# A nanobody against a Lactobacillus DUF2087 protein

The target is a DUF2087 domain-containing protein from Lactobacillus, possibly a single domain of it. The binding site combines a helical surface with nearby loops, a strand and the C-terminal tail.

Target sequence: MENKELLMRYIDADGVVKVWPGKAKNRLMILQYLATKFEPVKKYSEQEVNLILMRYVADYVTRRRDLIENHLLKRTDDGRIYWLNEEN

Starting nanobody (VHH): QVQLVESGGGLVQAGGSLRLSCAASGSISSRRNYGWYRQAPGKQRELVAAIGRSGGTDYGDFVKGRFTISRGNAKNTVYLQMNSLSVEDTAVYYCAAYLYYNIDLSPSYWGQGTQVTVSS

Structure prediction before any mutation:
């Protein structure tokens, strides 16, 4: 599939994001890829989110913020609890 | 939440056919993309077939035209018609649902699986 080749441009064989895309639609694709690493229904602390993300991307604090801002993860106002947004 | 319940697995002779069914429940189940995956002992789970909300399909290379994925009219039931089965098709078959449109991403929801055993 053509999307598989596009995904492989940014993600290596170990699943690590090695290139941050220039275009917004491709950035959203990478953020959705990162979101798939979270289990539905499960609740996470911020540290647990960081530990998951650092397996796949070096700039995990920025990507964590991007996931919230793009409505792929949700969190409490105080940032103590994160969870996957399943309303997509 | 999405719940996925597979049925239709069993024992079949090589060259035979089986039809797997997956019933999906949950608030937006008719709008999701779905897939069938399989896992044989000692192997990684692999894509068998995927089907989109609009009916577009994709298949794993090993399928070679033998299997057909389809949806029921209500779009919350997914089928896998499996023809010309061989021993290499023996595996647990999982129904899966995608959180996002792009089926190259991993599914986020999985059924319990149904065993398919192909005897020579």
């Amino acid at each position: 599939m053509e999307n598989k080749e596009l995904l492989m441009r940014y993600i290596d064989a170990d699943g690590v994001v090695k290139v941050w895309p220039g275009k917004a639609k491709n950035r959203l694709m990478i953020l959705q890829y990162l979101a798939t690493k979270f289990e539905p229904v499960k609740k996470y602390s911020e540290q647990e989110v960081n530990l998951i993300l650092m397996r796949y991307v070096a700039d995990y604090v920025t990507r964590r913020r991007d996931l919230i801002e793009n409505h792929l993860l949700k969190r409490t106002d105080d940032g103590r609890i994160y969870w996957l947004n399943e309303e997509n | 939440q999405v719940q996925l319940v597979e049925s239709g697995g069993g024992l079949v002779q090589a060259g035979g056919s089986l039809r797997l069914s997956c019933a999906a429940s949950g608030s937006i189940s008719s709008r999701r993309n779905y897939g069938w995956y399989r896992q044989a002992p000692g192997k990684q789970r692999e894509l068998v077939a995927a089907i989109g909300r609009s009916g577009g399909t994709d298949y794993g290379d090993f399928v070679k035209g033998r299997f057909t994925i389809s949806r029921g009219n209500a779009k919350n039931t997914v089928y896998l018609q499996m023809n010309s089965l061989s021993v290499e098709d023996t595996a647990v078959y999982y129904c899966a649902a995608y959180l996002y449109y792009n089926i190259d991403l991993s599914p986020s929801y999985w059924g319990q699986g149904t065993q398919v055993t192909v005897s020579s």

Structures and outcomes are computed rather than measured, so every statement about binding is a prediction. Numbering is sequential along each chain and follows no antibody scheme.

At the start, CDR3 supplies most of the interface. Binder Tyr100 and Leu105 rest on the target helix around Gln32 and Thr36, while binder Ile103 and Asp104 meet the target's N-terminus. Binder Leu99, Tyr109 and CDR1 residue Arg32 gather around target Glu86. Each design is made from, and compared with, the parent sequence, meaning the best one so far.

## The target's N-terminus and central helix

Design 1, N33A+D104Y, gives a predicted gain. Binder position 33, in CDR1, has no stable target contact before or after. Binder Tyr104 keeps the aspartate's contacts with target Asn3 and Lys4 but gives up the hydrogen bond to the Lys4 backbone, and positions 103 and 104 both leave target Met1. An aromatic ring may suit the aliphatic stretch of the lysine, though either change could be responsible. Both enter the parent sequence.

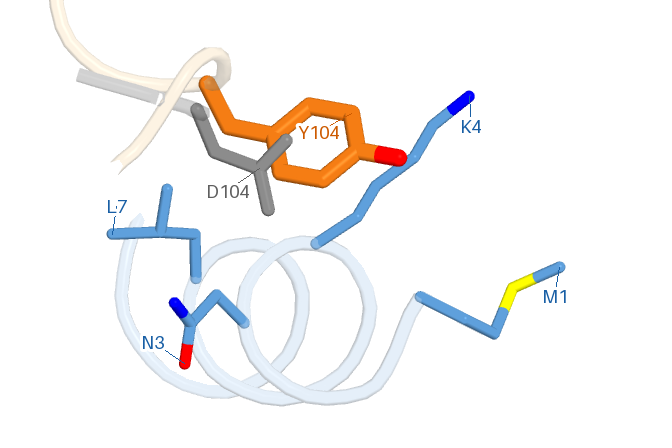
D104Y beside target Met1, Asn3, Lys4 and Leu7, with the old side chain gray, the new one orange and target residues blue. Throughout, dashed lines are the polar contacts of just the one model drawn; only those that persist from model to model count as bonds in the text.

Design 2 carries Y104D+S106P+S108A, and computed binding goes down sharply. In the parent, binder Tyr104 lies against target Asn3 and Lys4, while CDR3 residues Ser106 and Ser108 graze target Thr36 and Pro40, respectively. The variant cannot be placed reliably on the target, so there are no new contacts to interpret.

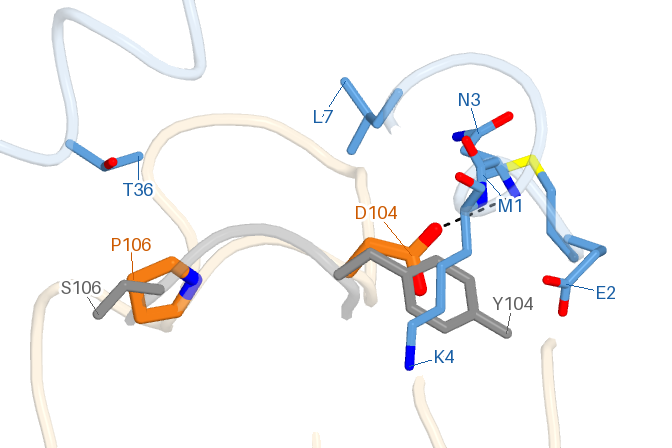
Y104D+S106P with target Met1, Asn3, Lys4, Leu7 and Thr36.

Design 3, R31K+Y100F+Y104D, is predicted to diminish binding greatly. Binder Arg31 has no steady partner here, but Tyr100 sits against target Gln32, Ala35, Thr36 and Leu72. The design removes that tyrosine's hydroxyl along with the ring at 104, and without a trustworthy pose the cause stays open.

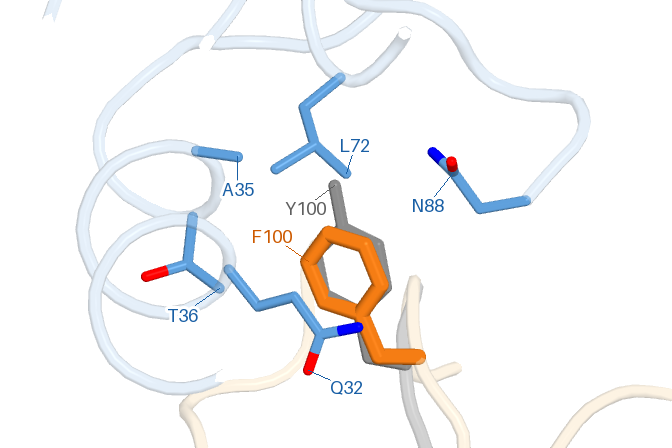
Y100F among target Gln32, Ala35, Thr36, Leu72 and Asn88.

With Y104D+S108A, design 4 shows a large predicted loss. Again no dependable binding mode emerges. Binder Ser108 only brushes target Pro40 in the parent, which makes the exchange of a ring for a small acid at 104 the likelier cause, although it is not tested alone.

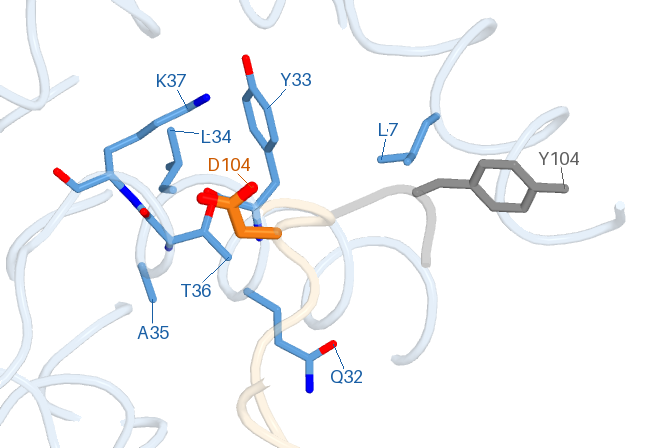
Y104D, with the variant laid onto the parent's pose, and target Leu7 and Gln32 through Lys37.

Design 5 combines Y100F+Y104D+S108R, and computed binding falls steeply. Binder position 108 now holds a long, positive side chain, and the placement is still uncertain. Designs 2 to 5 all restore Asp104, suggesting that this parent relies on its tyrosine beside target Asn3 and Lys4.

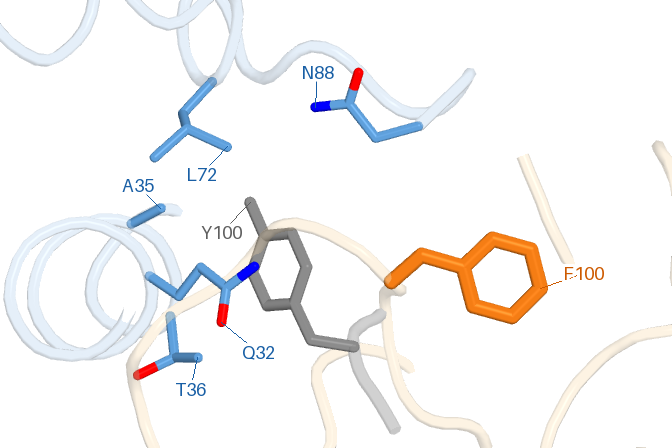
Y100F, laid onto the parent's pose, near target Gln32, Ala35, Thr36, Leu72 and Asn88.

## The CDR3 loop and its surroundings

The single change Y98G in design 6 brings a large predicted loss. Binder Tyr98 makes no lasting contact with the target, yet the glycine variant has no reliable pose. The ring may support CDR3 from within, whereas glycine removes that bulk and frees the backbone.

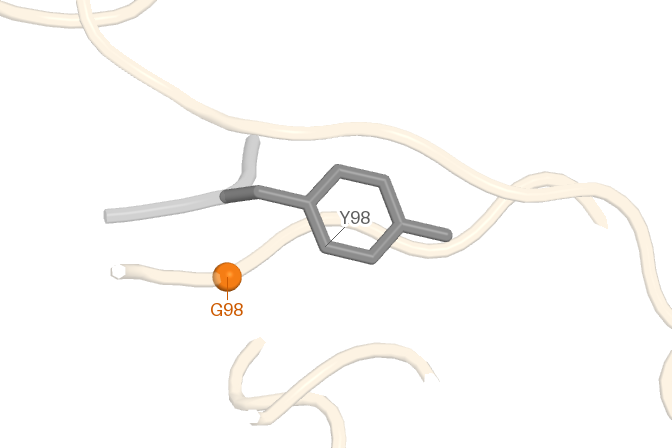
Y98G, with no target residue near enough to draw.

Design 7, S106P, is predicted to boost binding. Where the serine skims target Thr36, binder Pro106 packs against it, and neighboring Leu105 lets go of that threonine. Proline offers a nonpolar ring and restricts the backbone, either of which may help. The change joins the parent sequence. It was also present in design 2, showing how a useful change can be hidden by its companions.

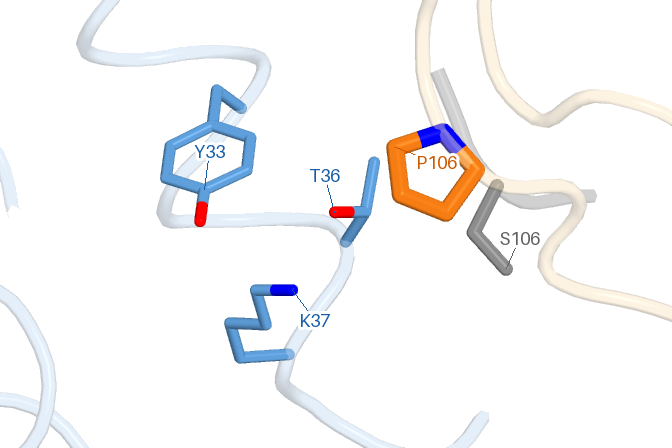
S106P next to target Tyr33, Thr36 and Lys37.

For design 8, N102F+Y104D+S108A, computed binding goes down. Binder Asn102 touches target Asn3, whereas Phe102 spreads over target Leu7, Met29, Gln32, Tyr33 and Thr36 in a shifted pose. Binder Asp104 forms a salt bridge with target Lys4, Ala108 stays peripheral, and new contacts appear at the target's tail. However, binder Leu105 loses target Leu7 and Gln32, so the phenylalanine may be competing for a surface that is already covered.

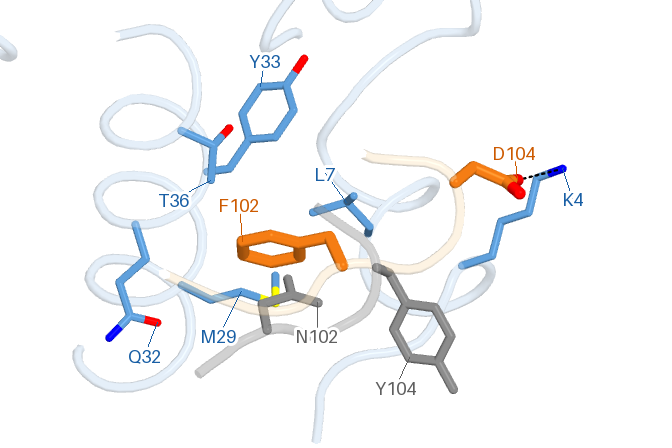
N102F+Y104D, with the old binder laid onto the new pose, near target Lys4, Leu7, Met29, Gln32, Tyr33 and Thr36.

Design 9, Y34M+G52S+Y101D, produces a large predicted gain. These binder positions lie in CDR1, CDR2 and CDR3, respectively, and none holds a steady target contact before or after. Elsewhere, binder Asp58 gains a salt bridge to target Lys4, and binder Leu99 reaches target Ala35. The effect may therefore be indirect, through the way the loops sit, and cannot be assigned to one change. All three pass into the parent sequence.

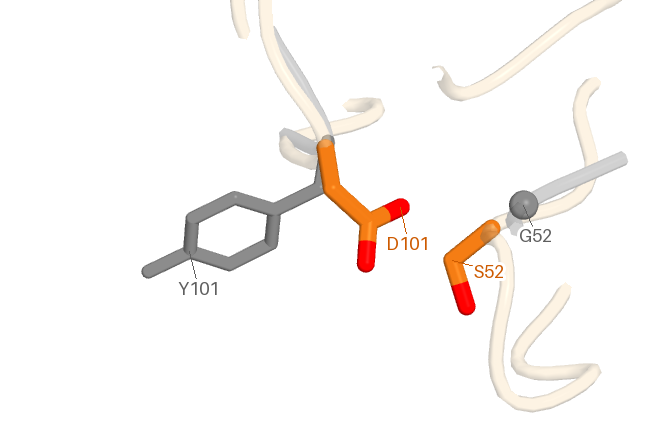
G52S+Y101D, with no target residue close enough to appear.

## The target's tail and the rim near Pro40

R31K, design 10, leaves computed binding about level. In this parent, binder Arg31 hydrogen-bonds to the backbone of target Asn88. Lysine keeps the charge but loses the bond, while binder Tyr109 adds packing against target Glu86. The bond seems dispensable or easily offset, and the parent keeps arginine.

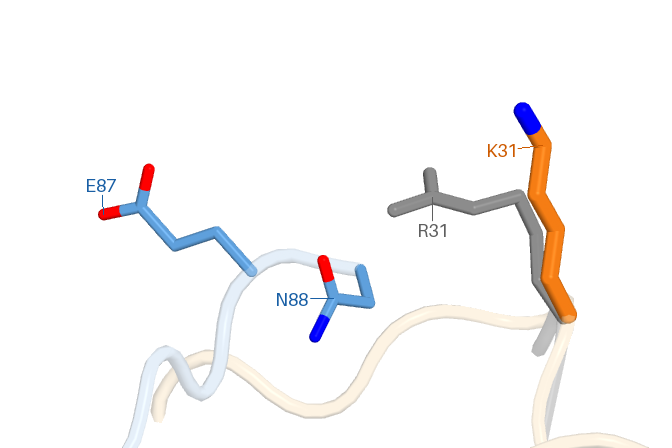
R31K beside target Glu87 and Asn88.

Design 11, R32H+S108Y, is predicted to diminish binding substantially. The shorter His32 loses the binder's hydrogen bond to the backbone of target Glu86. Binder Tyr108 goes well beyond the serine, covering target Thr36, Pro40 and Leu84 and bonding to the Phe38 backbone. Meanwhile, binder Pro106 and Tyr109 lose target Thr36 and Pro40, respectively. The missing arginine, displaced neighbors or both could explain the result.

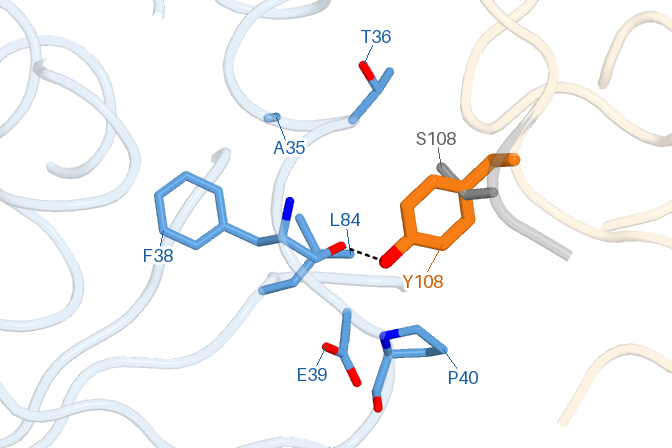
S108Y with target Thr36, Phe38, Pro40 and Leu84.

A large predicted loss follows Y100F+P106A+Y109I in design 12.

Binder Phe100 keeps the tyrosine's partners, but Ala106 only grazes target Thr36, where proline lay against both Tyr33 and Thr36. Binder Ile109 retains neither the packing on target Pro40 nor the hydrogen bond to Glu86, for which it has no hydroxyl. The contacts point toward positions 106 and 109 without separating them.

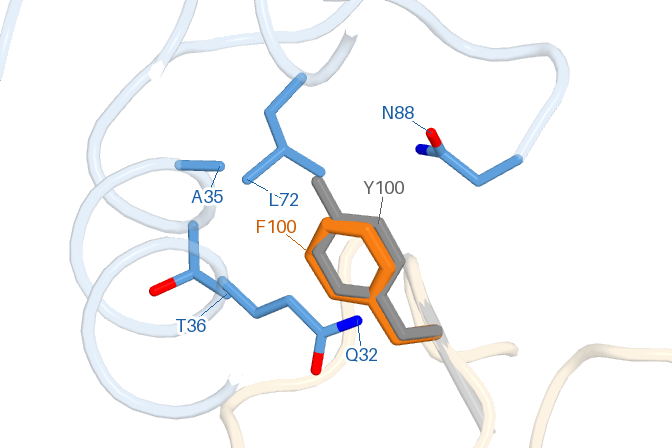
Y100F and the surrounding target Gln32, Ala35, Thr36, Leu72 and Asn88.

## Between the central helix and the tail

In design 13, Y100H+S108L, computed binding goes down. The smaller, more polar His100 keeps target Gln32 and Asn88 but loses Ala35 and Leu72, the nonpolar part of this patch. Binder Leu108 settles on target Thr36, and the salt bridge from binder Asp58 to target Lys4 disappears. The leucine's packing apparently does not make up for these losses.

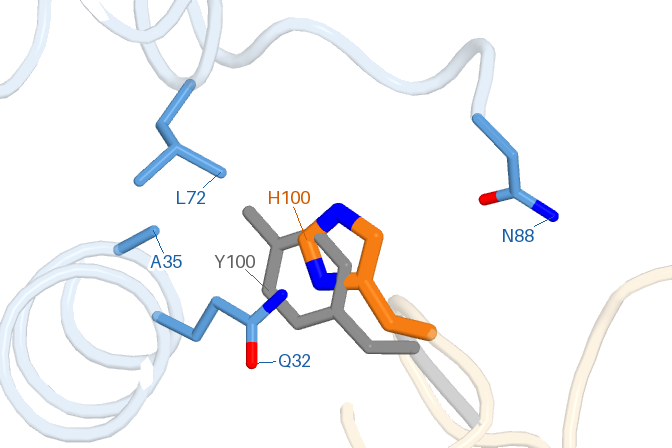
Y100H facing target Gln32, Ala35, Leu72 and Asn88.

Design 14 pairs Y100F+Y104D for a predicted loss. Both binder positions keep their target partners, so the contacts do not explain the outcome. The missing hydroxyl at 100 could matter, as could the smaller surface and added charge at 104.

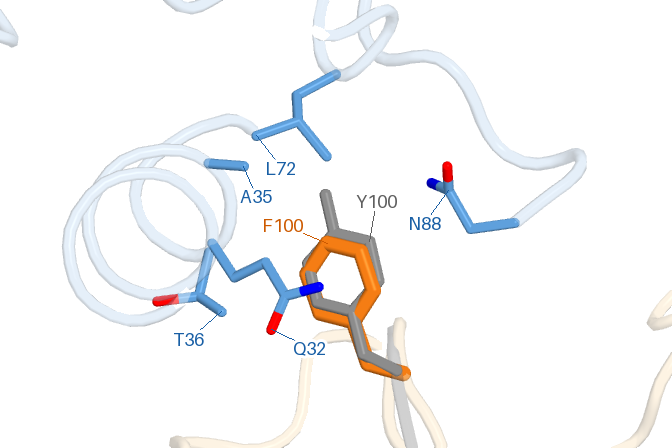
Y100F alongside target Gln32, Ala35, Thr36, Leu72 and Asn88.

Design 15, S27N, makes little predicted difference. Binder Ser27, in CDR1, has only a glancing contact with target Glu87, and asparagine finds no steady partner. The position appears peripheral, and the change is not carried forward.

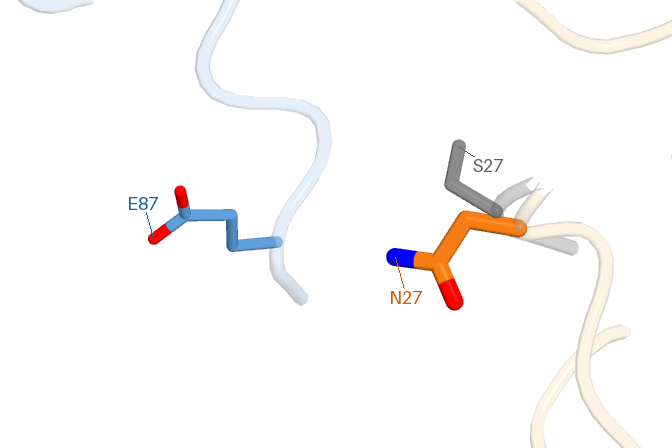
S27N near target Glu87.

With L99I+Y100N, design 16, computed binding drops sharply. Binder Ile99 keeps target Ala35 but trades Leu84 for Thr36. Binder Asn100 hydrogen-bonds to target Gln32 but gives up the ring's packing, and binder Asp58 loses its salt bridge. A polar bond seems a poor substitute for broad aromatic contact, though the isoleucine may share the blame.

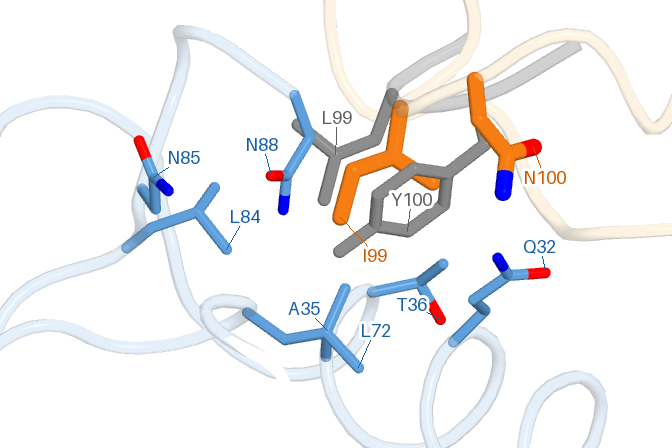
L99I+Y100N with target Gln32, Ala35, Thr36, Leu72, Leu84 and Asn88.

## The patch at target Asn3 and Lys4

Design 17, R32V+Y104D+S108E, gives a large predicted loss. It removes the binder arginine that bonds to target Glu86 and the ring beside target Asn3 and Lys4, and no credible pose results. All three changes make the binder more negative, which may be unfavorable near the target's acidic tail.

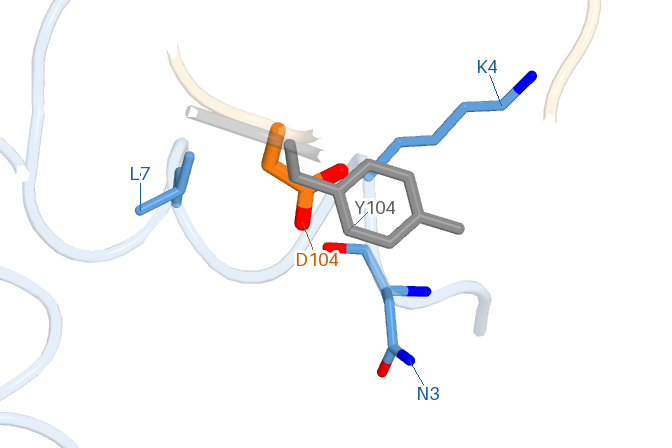
Y104D, laid onto the parent's pose, beside target Asn3, Lys4 and Leu7.

Y100S+Y104W, design 18, is predicted to diminish binding greatly. Binder Trp104 keeps the tyrosine's contacts with target Asn3 and Lys4. Binder Ser100, however, scarcely reaches target Gln32 and leaves the rest of its patch, and binder Asp58 again loses its salt bridge. The missing ring at 100 is the likelier cause, so the value of tryptophan at 104 remains unknown.

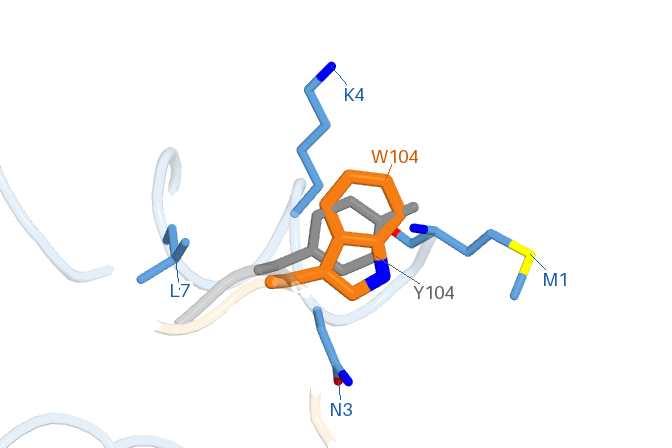
Y104W with target Met1, Asn3, Lys4 and Leu7.

Design 19 applies Y104D+S108A to the current parent, and computed binding goes down steeply. Unlike design 4, it has an interpretable pose. Binder Asp104 keeps target Asn3 and Lys4 and adds a hydrogen bond to the Lys4 backbone, while binder Ala108 remains marginal. Binder Leu105 shifts from target Leu7 to Thr36. Losing that nonpolar contact may contribute, but the contacts do not fully explain so large a drop.

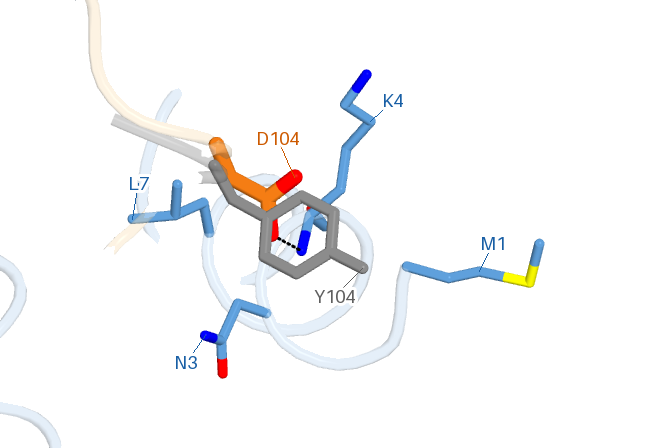
Y104D near target Met1, Asn3, Lys4 and Leu7.

## The whole interface

The best sequence overall is design 9, which carries N33A+Y34M+G52S+Y101D+D104Y+S106P. It shows a large predicted gain over the start and has a confidently modeled interface.

Final nanobody: QVQLVESGGGLVQAGGSLRLSCAASGSISSRRAMGWYRQAPGKQRELVAAISRSGGTDYGDFVKGRFTISRGNAKNTVYLQMNSLSVEDTAVYYCAAYLYDNIYLPPSYWGQGTQVTVSS

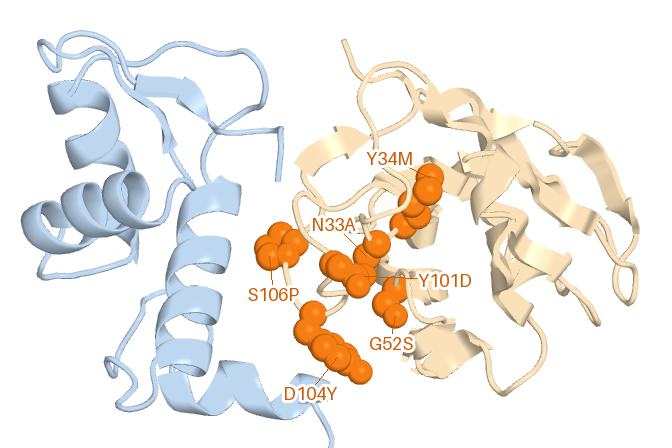
The final complex, with the target pale blue, the binder pale orange and side chains that differ from the start as orange spheres.

The predictions favor an aromatic and nonpolar CDR3 face. Binder Tyr100 covers target Gln32, Ala35, Leu72 and Asn88, and binder Tyr104 lies on target Asn3 and Lys4. Aliphatic side chains fill in around them: binder Leu99 on target Ala35 and Leu84, binder Leu105 on target Leu7, Gln32 and Tyr33, and binder Pro106 on target Tyr33 and Thr36.

At the edges, the favored design uses polar groups. Binder Arg32 and Tyr109 hydrogen-bond to target Glu86, and binder Asp58 pairs with target Lys4. Away from direct contact, the predictions favor keeping binder Tyr98 and the combination of Met34, Ser52 and Asp101. Binder positions 27 and 31 tolerate the conservative changes tried.

The predictions argue against glycine at binder position 98. They also disfavor aspartate at 104, smaller polar residues at 100 and bulky ones at 102 or 108, although that evidence comes from combined changes. Added contacts bring no predicted gain in the designs where they come at the cost of established packing by Tyr100, Pro106 or Tyr109.